# Nanobody swaps against an ArpU family regulator

The target was the ArpU family phage packaging/lysis transcriptional regulator from Ligilactobacillus: MNDKEKEIIKQVKRFFYKDYPKYKQLSVFADLSSVNFDGVKSSSNINHQEQRMVKAIEAKNIVEMVNTIIDNICDSRYKTILKKCYLQNVPKWQVENELMYSHSTFYKLQNEALLLFAELFNKIIEVTI

The starting binder was a nanobody (VHH): QVQLVESGGGSVQAGGSLRLSCAASGVKSPINLMGWFRQAPGKQREFVAAIVWFTDKTYYADSVKGRFTITRDNAKNTMYLQMDSLKPEDTAVYYCNASIIIRLSFLSSYWGQGTQVTVSS

The two are predicted to dock like this:
């Protein structure tokens, strides 16, 4: 595996670890998108509720895009690894045991799944370092 | 450089219709979503409608549901807001907003300069 592929895998792991959980949390508010809130404060610092609405919709779109990409992966091994390890946060050792993979087989398939995810995401948006 | 240009604003009597357009130029990356906001004098800016570019899913403020329709033309990077059954309460400056996906972990937001809509009794 070359240095470019290692960096791509690092970025995809970072996305799932740091960004995706935040998008998942924010996405809940897009479903609550009634926008005539009387509770919005009128001070100069209280222009955040419209920004939160847009951010919630953005987050929901990202979550749906990620789920669509993963659900349309044909290889069930890659799909299962991505869902369990990165969407459901099942510990890797537990996924290895549940799927009856050796550590070396699991590591290989995980890296291939992360690279495939990046490739499919790039068909929609660019993933760059 | 991304630029959003609104057009189609103007004055109309209550019950009338207007169609707003927002053209996005200089877009080098996929649009995540676009939306309309409005601000009446002395009031805070409020959400009106949004459309998700990936799915065409639409969102509307309760105050405009059934009267306003948001659509898009992907080939022109242009969003539209059809405003029917206009009320004096719809009088505001209408702003276009775009969220653009720069890369996997980075979205950027852009705003237009606004277009005035005035609805008289």
């Amino acid at each position: 595996m070359n240095d470019k592929e290692k960096e791509i895998i690092k970025q995809v792991k970072r996305f799932f670890y740091k960004d995706y959980p935040k998008y998942k949390q924010l996405s809940v508010f897009a479903d609550l998108s009634s926008v005539n809130f009387d509770g919005v404060k009128s001070s100069s610092n209280i222009n955040h509720q419209e920004q939160r609405m847009v951010k919630a919709i953005e987050a929901k779109n990202i979550v749906e895009m990620v789920n669509t990409i993963i659900d349309n992966i044909c290889d069930s091994r890659y799909k299962t690894i991505l869902k369990k390890c990165y969407l459901q946060n099942v510990p890797k050792w537990q996924v290895e045991n549940e799927l009856m993979y050796s550590h070396s087989t699991f590591y290989k398939l995980q890296n291939e799944a992360l690279l495939l995810f990046a490739e499919l995401f790039n068909k929609i948006i660019e993933v760059t370092i | 450089q991304v630029q959003l240009v609104e057009s189609g604003g103007g004055s109309v009597q209550a019950g009338g219709s207007l169609r707003l357009s927002c053209a996005a130029s200089g877009v080098k990356s996929p649009i995540n979503l676009m939306g309309w906001f409005r601000q009446a004098p002395g009031k805070q800016r409020e959400f009106v409608a949004a459309i998700v570019w990936f799915t065409d899913k639409t969102y509307y403020a309760d105050s405009v549901k059934g009267r306003f329709t948001i659509t898009r033309d992907n080939a022109k990077n242009t969003m539209y807001l059809q405003m029917d059954s206009l009320k004096p309460e719809d009088t505001a400056v209408y702003y276009c907003n775009a969220s653009i996906i720069i890369r996997l972990s980075f979205l950027s937001s852009y705003w237009g300069q606004g277009t005035q809509v005035t609805v008289s009794s």

The site was mostly helical. The binder's CDR3 loop reached a hydrophobic patch including target Val12, Phe15 and Phe121, CDR1 and CDR2 lay around target Ile57, Glu58 and Asn61, and the framework covered target Glu50 and Val54. Numbering is sequential along each chain, without an antibody scheme. All structures and effects here were predicted, and none was measured.

## S105G+S108E+S109H

S105G+S108E+S109H was predicted to improve binding over the start and became the running best. In CDR3, Ser105 had hydrogen-bonded to target Asp19, whereas Gly105 bonded through its backbone to target Tyr23. His109 added a hydrogen bond and packing with target Glu58, while position 108 made no lasting contact in either form. Either new interaction could have contributed.

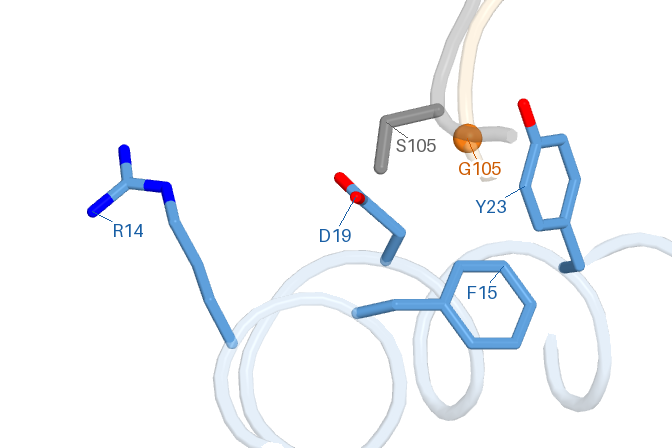
S105G beside target Asp19 and Tyr23, with close-ups showing old side chains in gray, new ones in orange and target residues in blue. Throughout, dashed lines are the polar contacts of just the one model drawn; the discussion ignores those that don't recur across predictions.

## L33V

L33V left predicted binding about level with the running best and was not kept. At this CDR1 position, the shorter valine rested against target Ile57 and Glu58 just as leucine had.

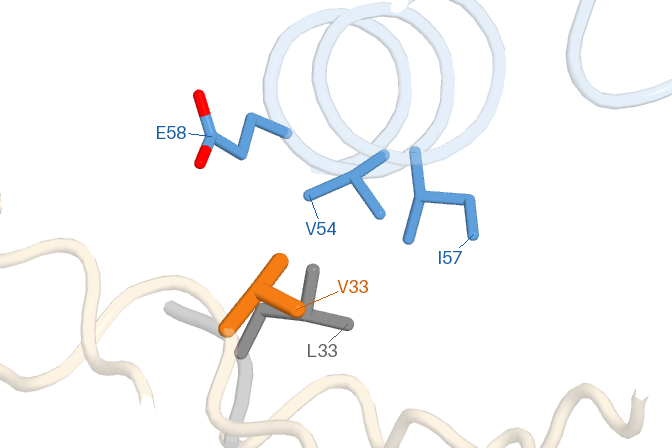
L33V beside target Val54, Ile57 and Glu58.

## S29F+P30A+T55N

With S29F+P30A+T55N, predicted binding was stronger, making this variant the running best. In CDR1, Ala30 lost proline's contact with target Thr128 but still lay against target Ile125 and gained a backbone-to-backbone hydrogen bond with it. Alanine has the backbone NH that proline lacks, a plausible but unisolated cause. Binder Phe29 only grazed target Ile125 and Val127, as binder Asn55 did target Glu64. Binder Asn32 lost its backbone bond to target Asn61.

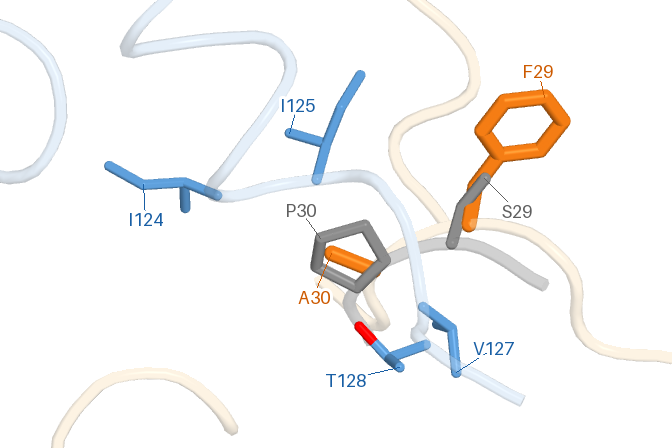
P30A and S29F beside target Ile125, Val127 and Thr128.

## A30V+L104V+G105K

A30V+L104V+G105K was predicted to impair binding severely and was dropped. The complex could not be modelled reliably, leaving the new contacts unknown. Binder Leu104 had nestled among target Val12, Phe15, Phe117 and Phe121, where valine may have been too short. The other swaps replaced two residues that had made backbone hydrogen bonds to the target.

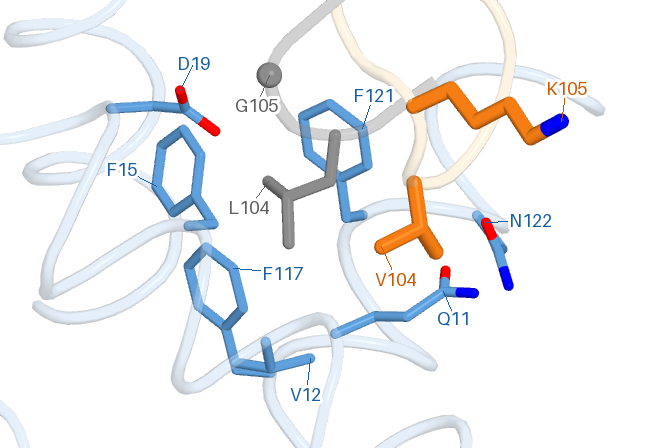
L104V and G105K with target Val12, Phe15, Asp19 and Phe121.

## L107D

L107D made little difference to predicted binding, and the running best stood. In CDR3, leucine had leaned on target Tyr23 and Glu58; aspartate instead put a negative charge near that glutamate. The contacts did not explain why this was tolerated.

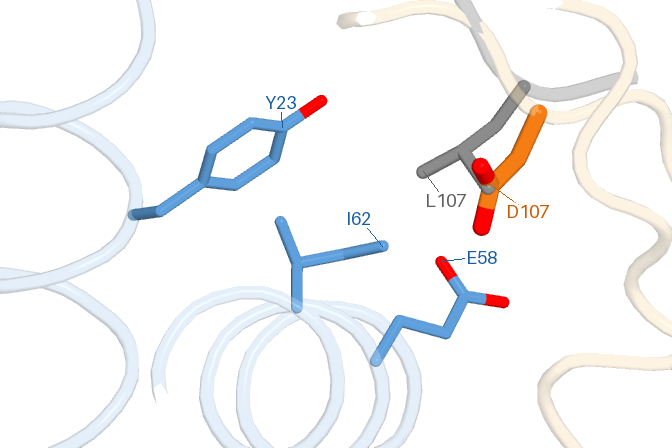
L107D beside target Tyr23, Glu58 and Ile62.

## N32S+K57S+L104I

Predicted binding was weaker with N32S+K57S+L104I, which was discarded. Binder Ser32 kept a hydrogen bond to target Asn61, and Ser57 removed a positive charge near target Lys60. However, binder Ile104 reached only target Phe15 and Phe121, losing Val12 and Phe117, and binder Ala30 lost its backbone bond. Isoleucine branches closer to the backbone than leucine and may have fitted the patch less well.

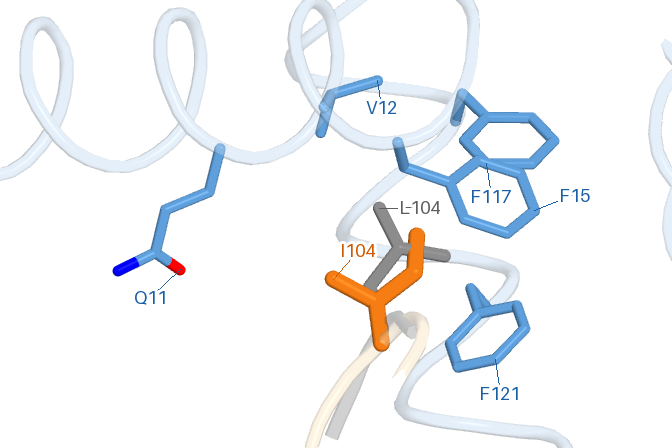
L104I among target Val12, Phe15, Phe117 and Phe121.

## G105N

G105N alone was predicted to impair binding, so glycine stayed. Asparagine touched and hydrogen-bonded to target Asp19, but the backbone bond to target Tyr23 disappeared. Glycine's small size and flexibility may have allowed a loop shape worth more than the new contact.

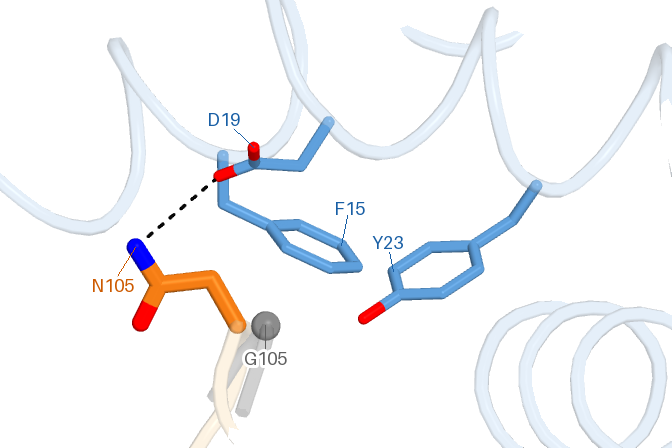
G105N beside target Phe15, Asp19 and Tyr23.

## S99W+L104W+H109R

S99W+L104W+H109R gave far weaker predicted binding and was set aside. No dependable binding arrangement emerged. All three swaps enlarged engaged CDR3 residues: Ser99 and His109 had hydrogen-bonded to target Glu58, and Leu104 had occupied the hydrophobic patch. Crowding was a possible cause.

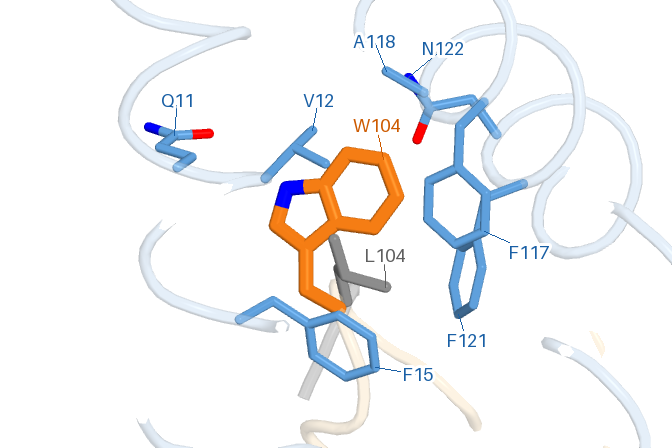
L104W with target Val12, Phe15, Phe117 and Phe121.

## K28N+Y59N+L107H

K28N+Y59N+L107H was predicted to impair binding greatly and was not kept. The binder shifted, losing the backbone bonds from its positions 28 and 30 to target Val127 and Ile125. Binder Tyr59 had covered target Ile57, whereas the small, polar Asn59 merely brushed target Lys60. Gains, including a hydrogen bond from His107 to target Glu58 and a salt bridge from framework Arg45 to target Glu50, apparently did not compensate.

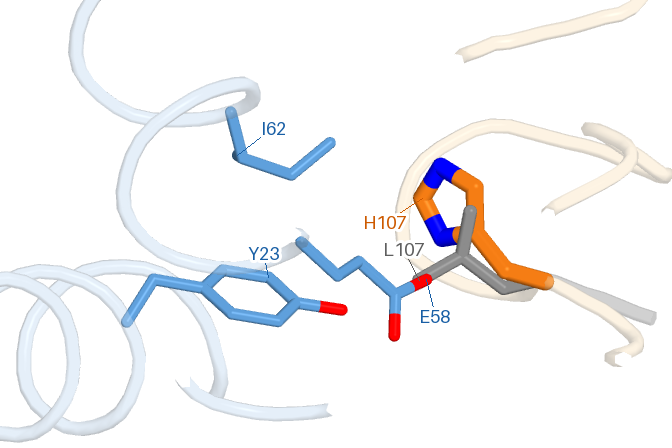
L107H beside target Tyr23, Glu58 and Ile62.

## N32K+Y59M+F106R

After N32K+Y59M+F106R, predicted binding was much weaker, and the variant was dropped. Binder Lys32 reached target Met65 but bonded to target Asn61 through its backbone instead of its side chain. Met59 still covered target Ile57. In CDR3, Arg106 lost phenylalanine's faint contact with target Tyr23, and neighbouring Gly105 lost its bond to that tyrosine. The altered hydrogen bonding may have contributed.

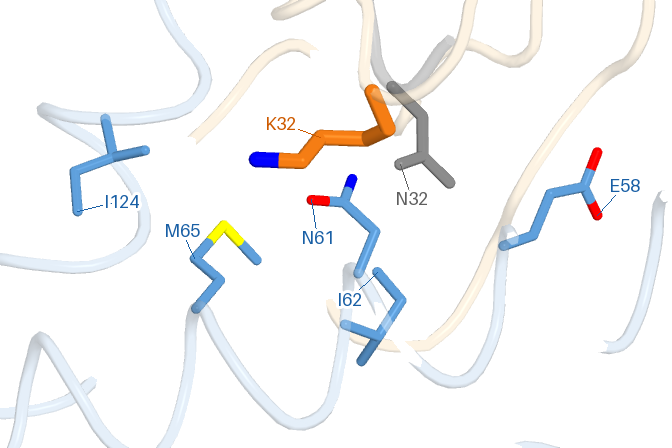
N32K beside target Glu58, Asn61 and Met65.

## Y59W+I101T+I102R

Y59W+I101T+I102R weakened predicted binding and was not adopted. Binder Trp59 added contacts with target Ala30 and Lys60, while Arg102, like isoleucine, hardly reached target Ile125. In CDR3, Thr101 kept target Phe121 and Ile125 but lost Ile62 and Met65, and Gly105 lost its backbone bond. A smaller, polar residue at 101 probably suited those hydrophobic partners poorly.

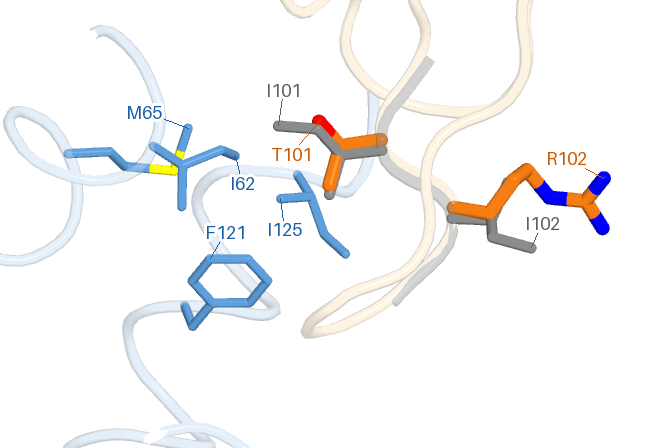
I101T and I102R with target Ile62, Met65, Phe121 and Ile125.

## S99R+I101L+G105S

S99R+I101L+G105S was predicted to impair binding, leaving the running best unchanged. Binder Arg99 formed a salt bridge with target Glu58, but positions 99 and 109 no longer packed against it. Binder Leu101 lost target Ile62, and Ser105 bonded to target Asp19 instead of Tyr23. The charge pairing seemingly could not offset these changes.

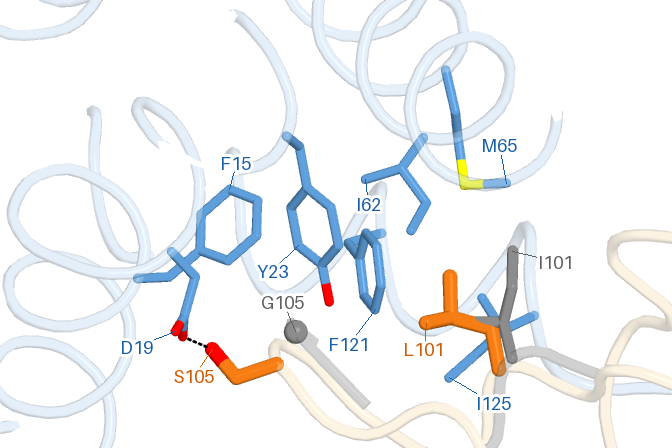
I101L and G105S with target Asp19, Tyr23, Ile62 and Met65.

## L33V on the newer background

L33V, now made alongside S29F+P30A+T55N, was predicted to improve binding and joined the running best. Here binder Leu33 had contacted only target Ile57, whereas valine also met target Glu58. Leucine had reached both in the earlier test, which may explain the different outcomes. A swap's value can depend on nearby residues.

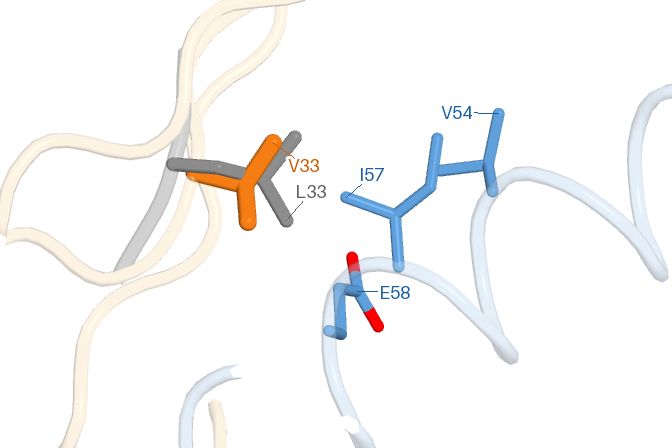
L33V with target Val54, Ile57 and Glu58.

## N32G+N55P+Y59F

Predicted binding was weaker for N32G+N55P+Y59F, which was discarded. Binder Asn32 and Asn55 had hydrogen-bonded to target Asn61 and Glu64, respectively; glycine and proline, lacking polar side chains, did not. Binder Phe59 kept target Ile57 and added target Ala30. The binder also shifted, pulling its own Ala30 off target Ile125.

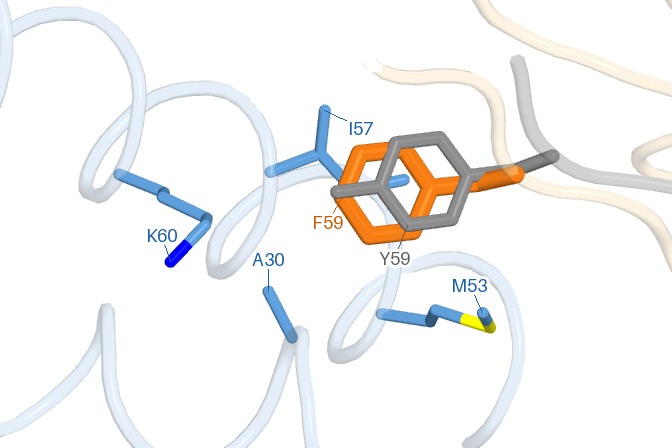
Y59F beside target Ala30, Met53, Ile57 and Lys60.

## V52M+N55Y+G105Q

V52M+N55Y+G105Q was predicted to impair binding sharply and was dropped. CDR2 gained contacts: Met52 added target Lys60, and Tyr55 hydrogen-bonded to target Thr68 and the backbone of Glu64 and Met65. Binder Gln105, however, rested on target Asp19 without the bond to Tyr23. That echoed G105N and suggested glycine's removal was partly responsible.

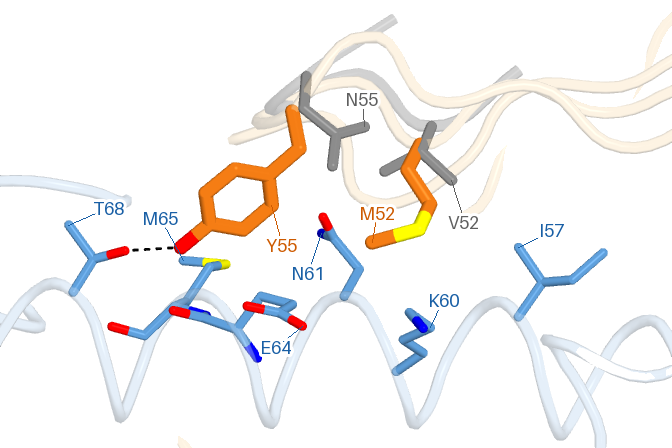
N55Y and V52M with target Lys60, Asn61, Glu64, Met65 and Thr68.

## F54L+D56G+T58A

F54L+D56G+T58A gave stronger predicted binding and became the running best. In CDR2, Phe54 had lain against target Met65 and Thr68, whereas leucine only skimmed target Asn61. Binder positions 56 and 58 had no stable contact before or after, and Asn55 lost its bond to target Glu64. The contacts did not account for the gain.

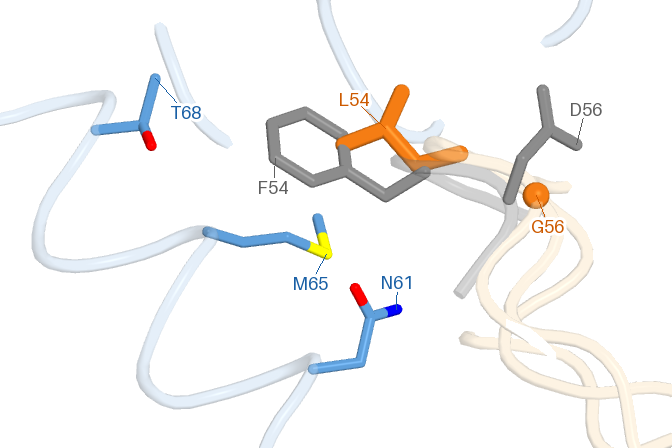
F54L and D56G with target Asn61, Met65 and Thr68.

## Final design

The overall best carried S29F+P30A+L33V+F54L+T55N+D56G+T58A+S105G+S108E+S109H. Its predicted binding was far stronger than the start's, with moderate confidence in the modelled interface.

Final sequence: QVQLVESGGGSVQAGGSLRLSCAASGVKFAINVMGWFRQAPGKQREFVAAIVWLNGKAYYADSVKGRFTITRDNAKNTMYLQMDSLKPEDTAVYYCNASIIIRLGFLEHYWGQGTQVTVSS

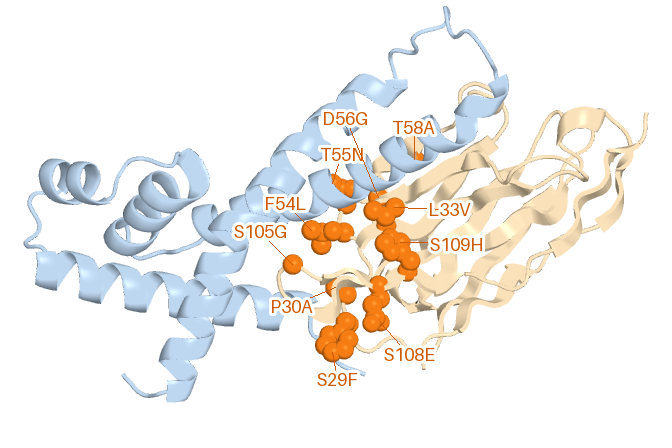
The final complex, with the target pale blue, the binder pale orange and side chains that differ from the start as orange spheres.

## What this target wants from a binder

The predictions favored a CDR3 with Ile101 and Leu104 on the target's hydrophobic surface, glycine at 105, and the hydrogen-bond donors Ser99 and His109 at target Glu58. In CDR1, they favored backbone pairing from Lys28 and Ala30 to target Val127 and Ile125, polar Asn32 at target Asn61, and compact Val33. Aromatic binder residues completed the interface: Tyr59 on target Ile57, and Phe37 and Phe47 on target Val54.

The predictions argued against adding a side chain at binder position 105, reshaping 101 or 104, enlarging 99, or replacing Asn32. Only the preferences for Gly105 and Val33 rested on single swaps; the others were inferred from combined swaps or contacts. Extra contacts alone did not ensure stronger predicted binding.